Designing a minibinder for the immunity repressor

The starting design is a helical minibinder of 84 residues that lays its first and third helices against its target, the immunity repressor. Every structure and outcome here is predicted, and none comes from measurement.

Target sequence: MPQTYIKPTTTIEAYATYRLGRKVTVEEAATSLGLSRTQYWNRRTEEKIGADHVLRAAHYFGLNPVQALVEMGCIPLATLRECVAAWDAEWDAKD

Starting binder sequence: SPLEELLDIFLRGLRSLLSVYRRGRRRREDPDEALERAFSDLASRARSFVSRHSADDEVLSFAASSMIEFAASLLRALRRAARA

The two are predicted to dock like this:
């Protein structure tokens, strides 16, 4: 079956900055992927940063990998919408 | 790459869980056993994949654990939604 994940809609450094509460540089993002700064920058420019990179960066920064996929927009919208609907029903049922 | 293959296992597993849930709703059937099987299959495939690619691959293991945990949370939500 072909993969159905989507490319991230934000940068690794922006997401990590948000989650860690400190500035994460382009150099740190490159390091998280085992790339030089130039290699990382080129891959970003060529839109070659994918969900596999998100998973690797999450490990490096100690972030939740699936949460990172969700928040960076890597999971197909239809799938994510159904997951949210299930959890909304769970929340309502707590009453 | 191994991470892309693991992600594919995960996304297929999520779609399977959701499909089982929707089918149970459409047919007015209790999907509980089918949901359990779909979750167990996802977990088994993810763990087997990591084992085949090296127990030392911390990135794969970390991702797989998070994926299984997420799927378990979804399973609980789908079971409760099915009974509502």
């Amino acid at each position: 079956m072909p993969q159905t994940y989507i490319k991230p809609t934000t940068t690794i450094e922006a997401y990590a900055t948000y989650r860690l509460g400190r500035k994460v540089t382009v150099e740190e993002a490159a390091t998280s992927l085992g790339l030089s700064r130039t290699q990382y920058w080129n891959r970003r420019t060529e839109e070659k940063i994918g969900a596999d990179h998100v998973l690797r960066a999450a490990h490096y920064f100690g972030l939740n990998p699936v949460q990172a996929l969700v928040e960076m927009g890597c999971i197909p919208l239809a799938t994510l919408r159904e997951c949210v609907a299930a959890w909304d029903a769970e929340w309502d049922a707590k009453d | 790459s191994p991470l892309e293959e693991l992600l594919d296992i995960f996304l297929r597993g999520l779609r399977s869980l959701l499909s089982v849930y929707r089918r149970g709703r459409r047919r007015r059937e209790d999907p509980d056993e089918a949901l359990e099987r779909a979750f167990s299959d996802l977990a088994s495939r993810a763990r087997s994949f990591v084992s085949r690619h090296s127990a030392d691959d911390e990135v794969l293991s970390f991702a797989a654990s998070s994926m299984i945990e997420f799927a378990a949370s979804l399973l609980r939500a789908l079971r409760r939604a099915a009974r509502a």

On the first helix, binder L3 and E4 sit by target D52, binder L7, D8 and R12 meet the target's N-terminal loop, and binder L18 and R22 reach target E82. The third helix runs from target H59, past V66 and W87, to E90. Each mutant is made from the best design so far and compared with it.

1. Q: Binder M67, on the third helix, rests against target L55 and V66. What does M67V do? A: Predicted affinity decreases sharply. The binder can no longer be placed reliably, so its new contacts are unknown. Valine may be a poor substitute for methionine's long, flexible chain.

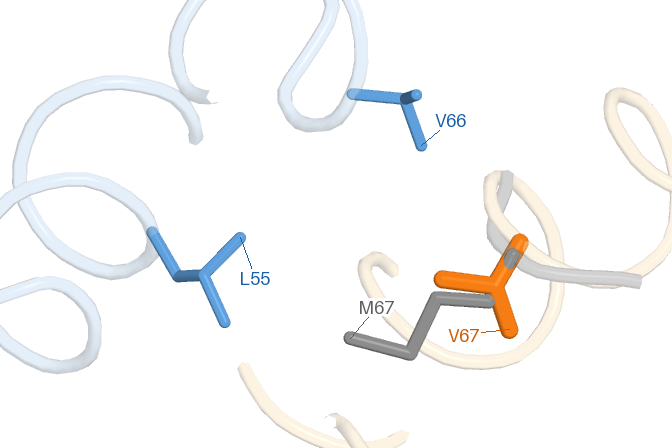
M67V, with the old side chain in gray, the new one in orange and target L55 and V66 in blue. Throughout, dashed lines are the polar contacts of just the one model drawn; the text counts only contacts that most of the models share.

2. Q: Binder R22 forms a salt bridge with target E82. How does R22I fare? A: Predicted binding is much weaker. Isoleucine touches target C83 instead, and binder D8 and M67 lose contact with target Q3 and V66, respectively. A nonpolar contact apparently cannot replace the charge pair.

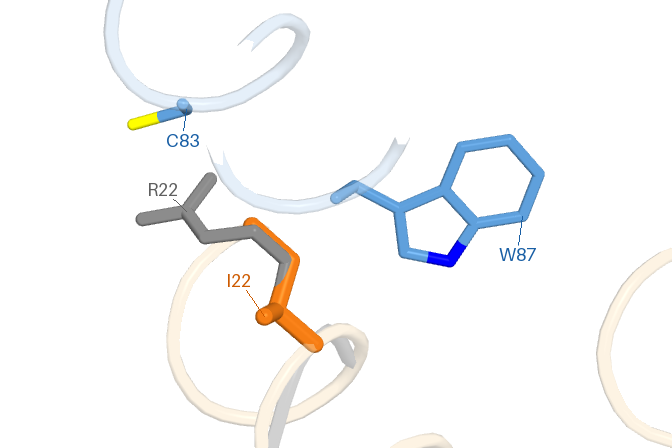
R22I, with the two binders overlaid, beside target C83 and W87.

3. Q: Binder L74, on the third helix, lies against target C83 and W87. What follows from L74K? A: It is predicted to destabilize the complex greatly. Lysine keeps only the W87 contact, and the binder shifts, rearranging contacts along its first helix. A charge probably suits this nonpolar patch poorly.

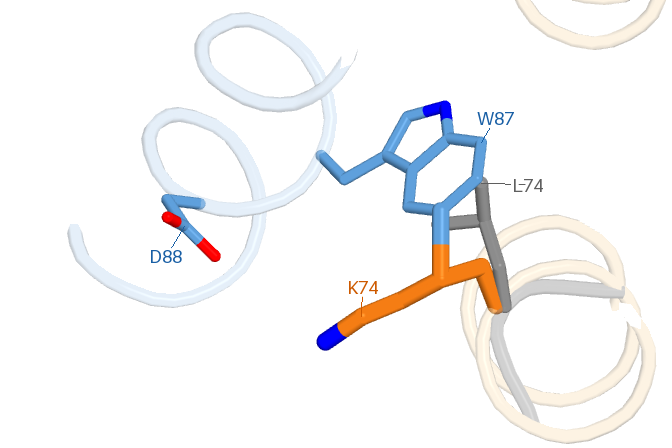
L74K, with the two binders overlaid, beside target W87 and D88.

4. Q: What if the same leucine, next to target C83 and W87, undergoes L74W? A: Predicted affinity decreases. Tryptophan touches C83 but not W87, while binder L18 and L78 part from target E82 and A86. The large ring may hold its neighbors away from the target.

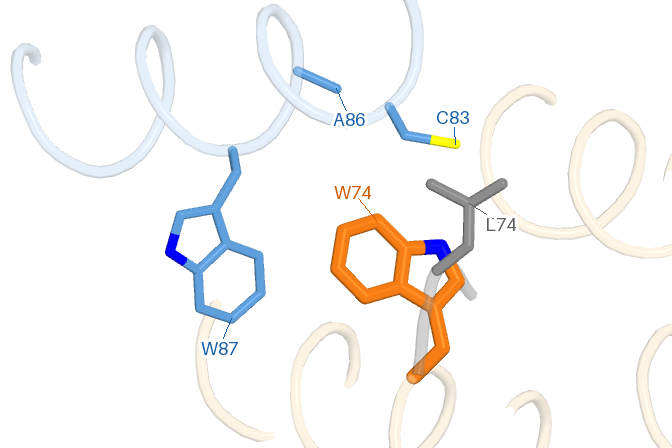
L74W with target C83, A86 and W87.

5. Q: Binder A77, a turn further along, touches target W87. What is the effect of A77W? A: It is predicted to be harmful. Tryptophan also reaches target A86 and E90, but binder L18 and L78 again lose their contacts with target E82 and A86. The local gain seems to cost fit elsewhere.

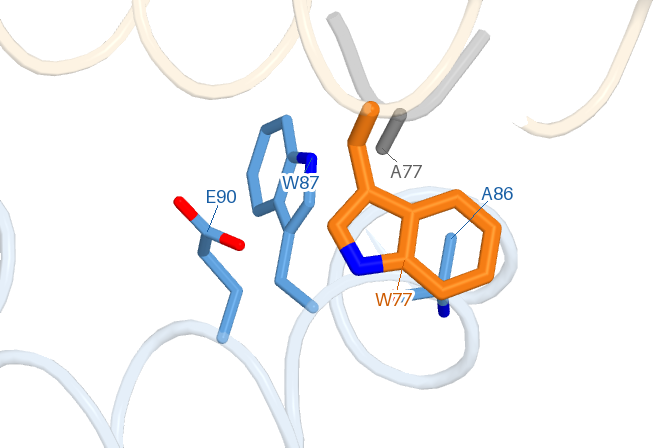
A77W with target A86, W87 and E90.

6. Q: Binder R15, on the first helix, only grazes target T79. What does R15Q do? A: Predicted affinity increases, and the change is carried forward. Glutamine also just grazes T79, while binder E4 loses its hydrogen bond to target Y5 and binder D8 leaves target Q3. These contacts do not explain the gain.

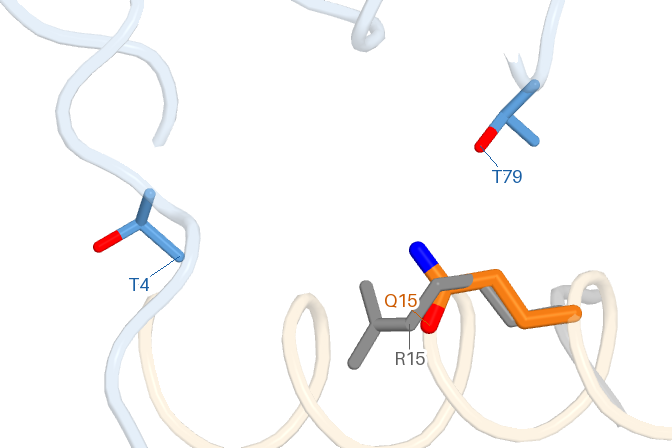
R15Q with target T4 and T79.

7. Q: Binder L3 nestles against target D52, L55 and R56. How does L3Y fare? A: Predicted binding is far weaker. Tyrosine retains only D52. Binder Q15 gains a hydrogen bond to target T79, but binder S66 loses one to target N64, among other losses. The aromatic ring is probably too bulky for leucine's place.

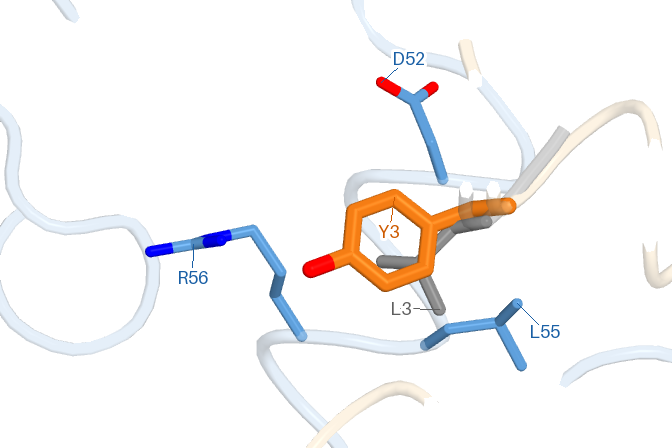
L3Y with target D52, L55 and R56.

8. Q: Binder R12 hydrogen-bonds to the backbone of target M1. What follows from R12Q? A: It is predicted to destabilize the complex. Glutamine finds no lasting partner on the target, which suggests that arginine's length or charge helps it engage the N-terminal loop.

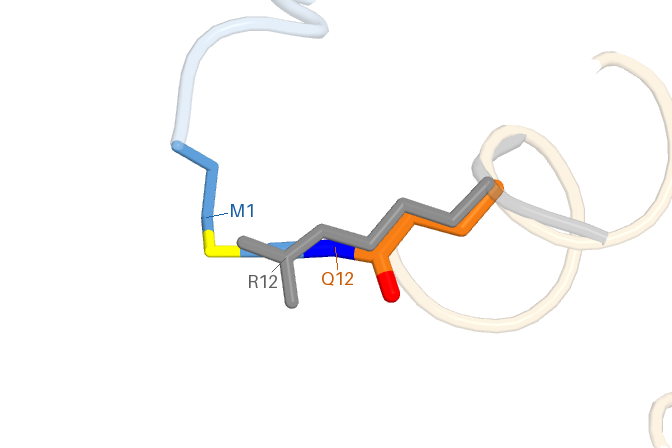
R12Q with target M1.

9. Q: In the best design so far, binder L7 touches target A51 and L69. What is the effect of L7V? A: Predicted binding is stronger, and L7V is kept alongside R15Q. Valine meets target Y5, A51 and L55. Binder E4 and D8 gain hydrogen bonds to target Y5 and T4, although some contacts elsewhere are lost. The smaller side chain may let the first helix settle against the target's loop.

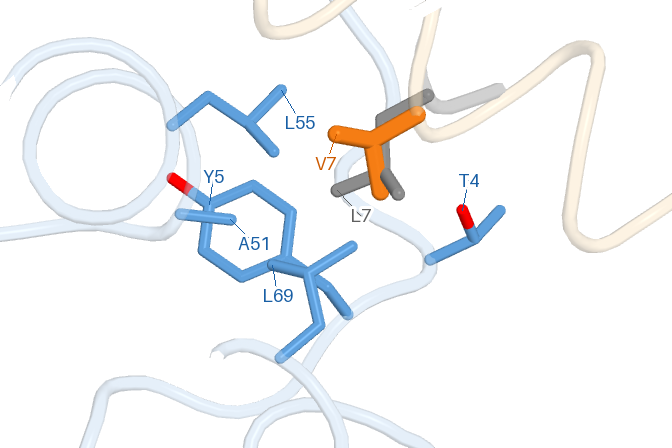
L7V with target T4, Y5, A51, L55 and L69.

10. Q: Binder L11, on the first helix, sits among target loop residues T4, Y5, I75 and P76. What does L11F do? A: Predicted affinity decreases steeply. Phenylalanine trades target Y5 for T79, and binder Q15 loses the hydrogen bond it makes to T79 in the best design so far. The ring may crowd this site.

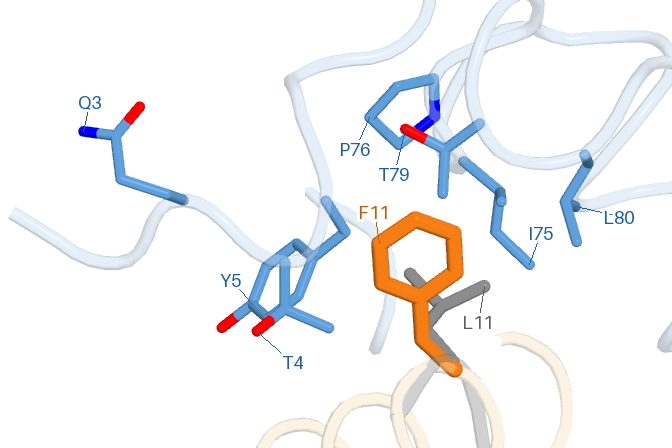
L11F with target T4, Y5, I75, P76 and T79.

11. Q: Binder F70, on the third helix, spans target V66 and W87. How does F70L fare? A: The change is predicted to be very harmful. No dependable arrangement of the complex emerges. Leucine is also nonpolar, but may lack the reach and flat surface needed to bridge these residues.

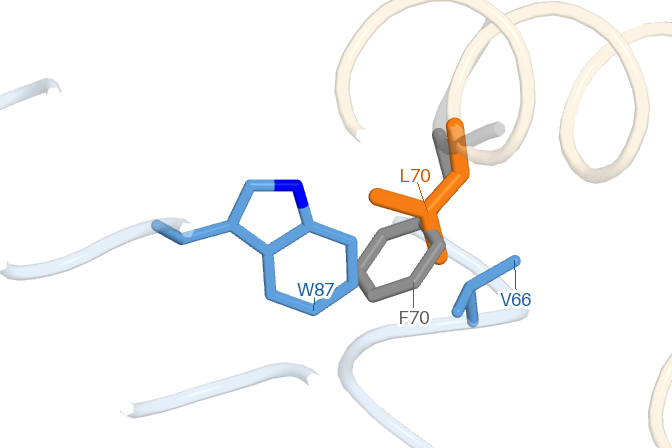
F70L with target V66 and W87.

12. Q: Binder L11 still contacts target T4, Y5, I75 and P76. What follows from L11I? A: It is predicted to stabilize the complex, and joins R15Q and L7V. Isoleucine keeps the same partners, and binder F10 gains contact with target I75. Moving the side chain's branch without adding volume probably refines the fit.

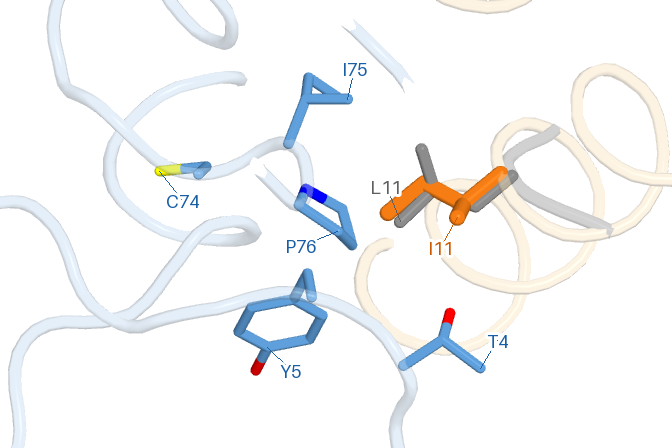
L11I with target T4, Y5, C74, I75 and P76.

13. Q: Binder L14, on the first helix, leans on target T79. What is the effect of L14F? A: Predicted binding is much weaker. Phenylalanine merely brushes target I75. Binder F10 and I11 both lose I75, and F10 also loses target V66, although binder E58 gains target H59. The added bulk seems to disrupt the neighboring nonpolar cluster.

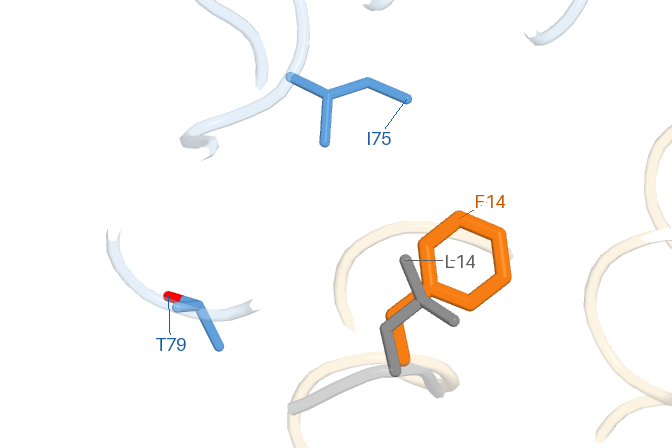
L14F with target I75 and T79.

14. Q: Binder L74 remains against target C83 and W87. What does L74F do? A: Predicted affinity decreases. Phenylalanine keeps both partners, but binder L78 separates from target A86, as it does with L74W. An aromatic ring here may push the next helical turn away.

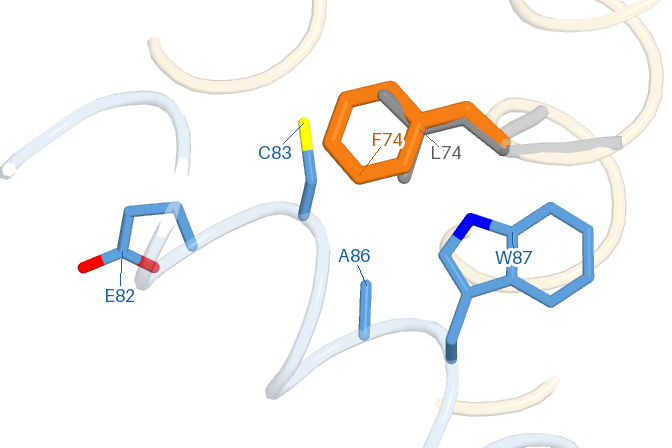
L74F with target E82, C83, A86 and W87.

15. Q: Binder L3 now touches target D52 and L55. How does L3W fare? A: It is predicted to destabilize the complex severely. The binder's placement becomes too uncertain to read contacts from. Together with L3Y, this suggests there is little room for a large ring.

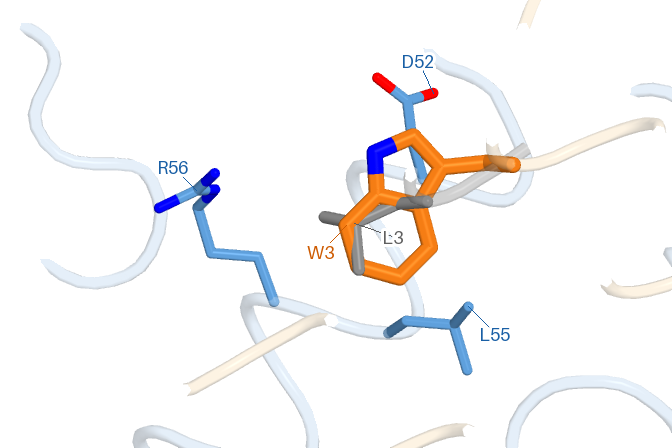
L3W with target D52, L55 and R56.

16. Q: Binder F10, on the first helix, lies against target V66 and I75. What follows from F10D? A: A large decrease in affinity is predicted. Aspartate makes no consistent contact, and binder V59 and L74 lose target R56 and W87. A short, charged side chain probably cannot cover this nonpolar surface and is costly to remove from water.

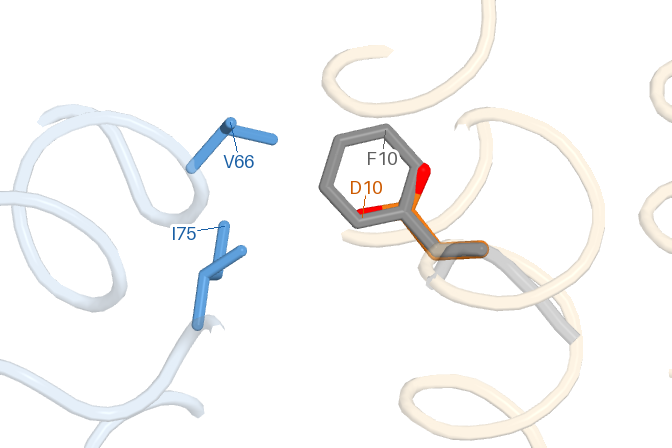
F10D with target V66 and I75.

17. Q: Binder M67 now rests on target V66. What is the effect of M67Y? A: Predicted binding is far weaker. Tyrosine makes only glancing contact with V66. Since the smaller valine also fares badly, methionine's slender, flexible shape may matter more than size alone.

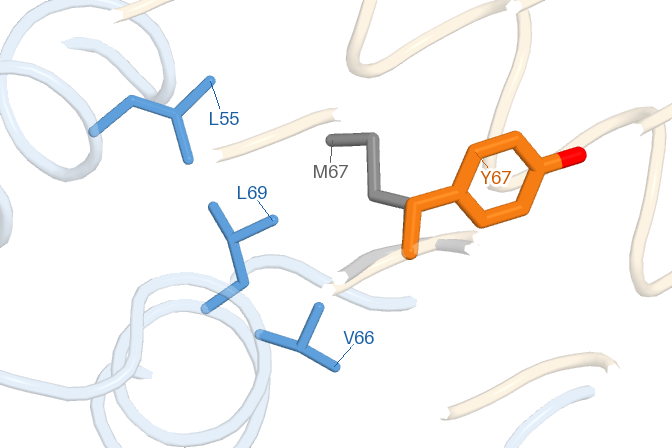
M67Y with target L55, V66 and L69.

18. Q: Binder A81, near the end of the third helix, lightly touches target A86 and A89. What does A81P do? A: It is predicted to be harmful. Proline has no stable target contact, and binder R80 no longer lies snugly against target E90. Lacking a backbone amide hydrogen, proline may distort the end of the helix.

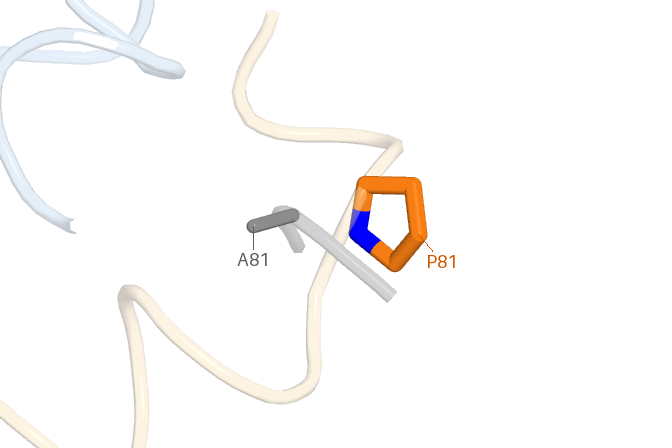
A81P, with the two binders overlaid and no target residue close enough to draw.

The best design overall is mutant 12, which carries L7V+L11I+R15Q. Its predicted binding is much stronger than that of the starting design, and its interface is modelled with confidence.

Final binder sequence: SPLEELVDIFIRGLQSLLSVYRRGRRRREDPDEALERAFSDLASRARSFVSRHSADDEVLSFAASSMIEFAASLLRALRRAARA

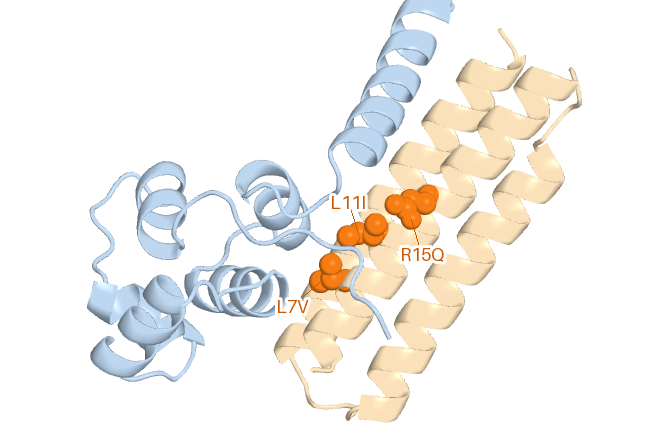
The final complex, with the target in pale blue, the binder in pale orange and the side chains from L7V+L11I+R15Q as orange spheres.

For this target, the predictions favor a closely fitted nonpolar face. On the binder's first helix, that means aliphatic side chains of modest size: L3 by target L55, V7 by target Y5 and A51, I11 between the target's loops, and L14 on target T79. Phenylalanine suits binder positions 10 and 70, which link target V66 to I75 and W87. The third helix also does best with flexible M67 on target V66, L74 against target C83 and W87, and a small A77.

Among polar residues, the predictions favor binder R12 for the target's N-terminal backbone, binder R22 for target E82, and glutamine over arginine at binder position 15. The final model also pairs binder E4, D8 and R80 with target Y5, T4 and E90, though no mutant tests these directly.

In the binder, the predictions argue against aromatic rings at positions 3, 11, 14, 67, 74 and 77, smaller side chains at 67 and 70, aspartate at 10, lysine at 74 and proline at 81. They reward a close match of shape over added bulk.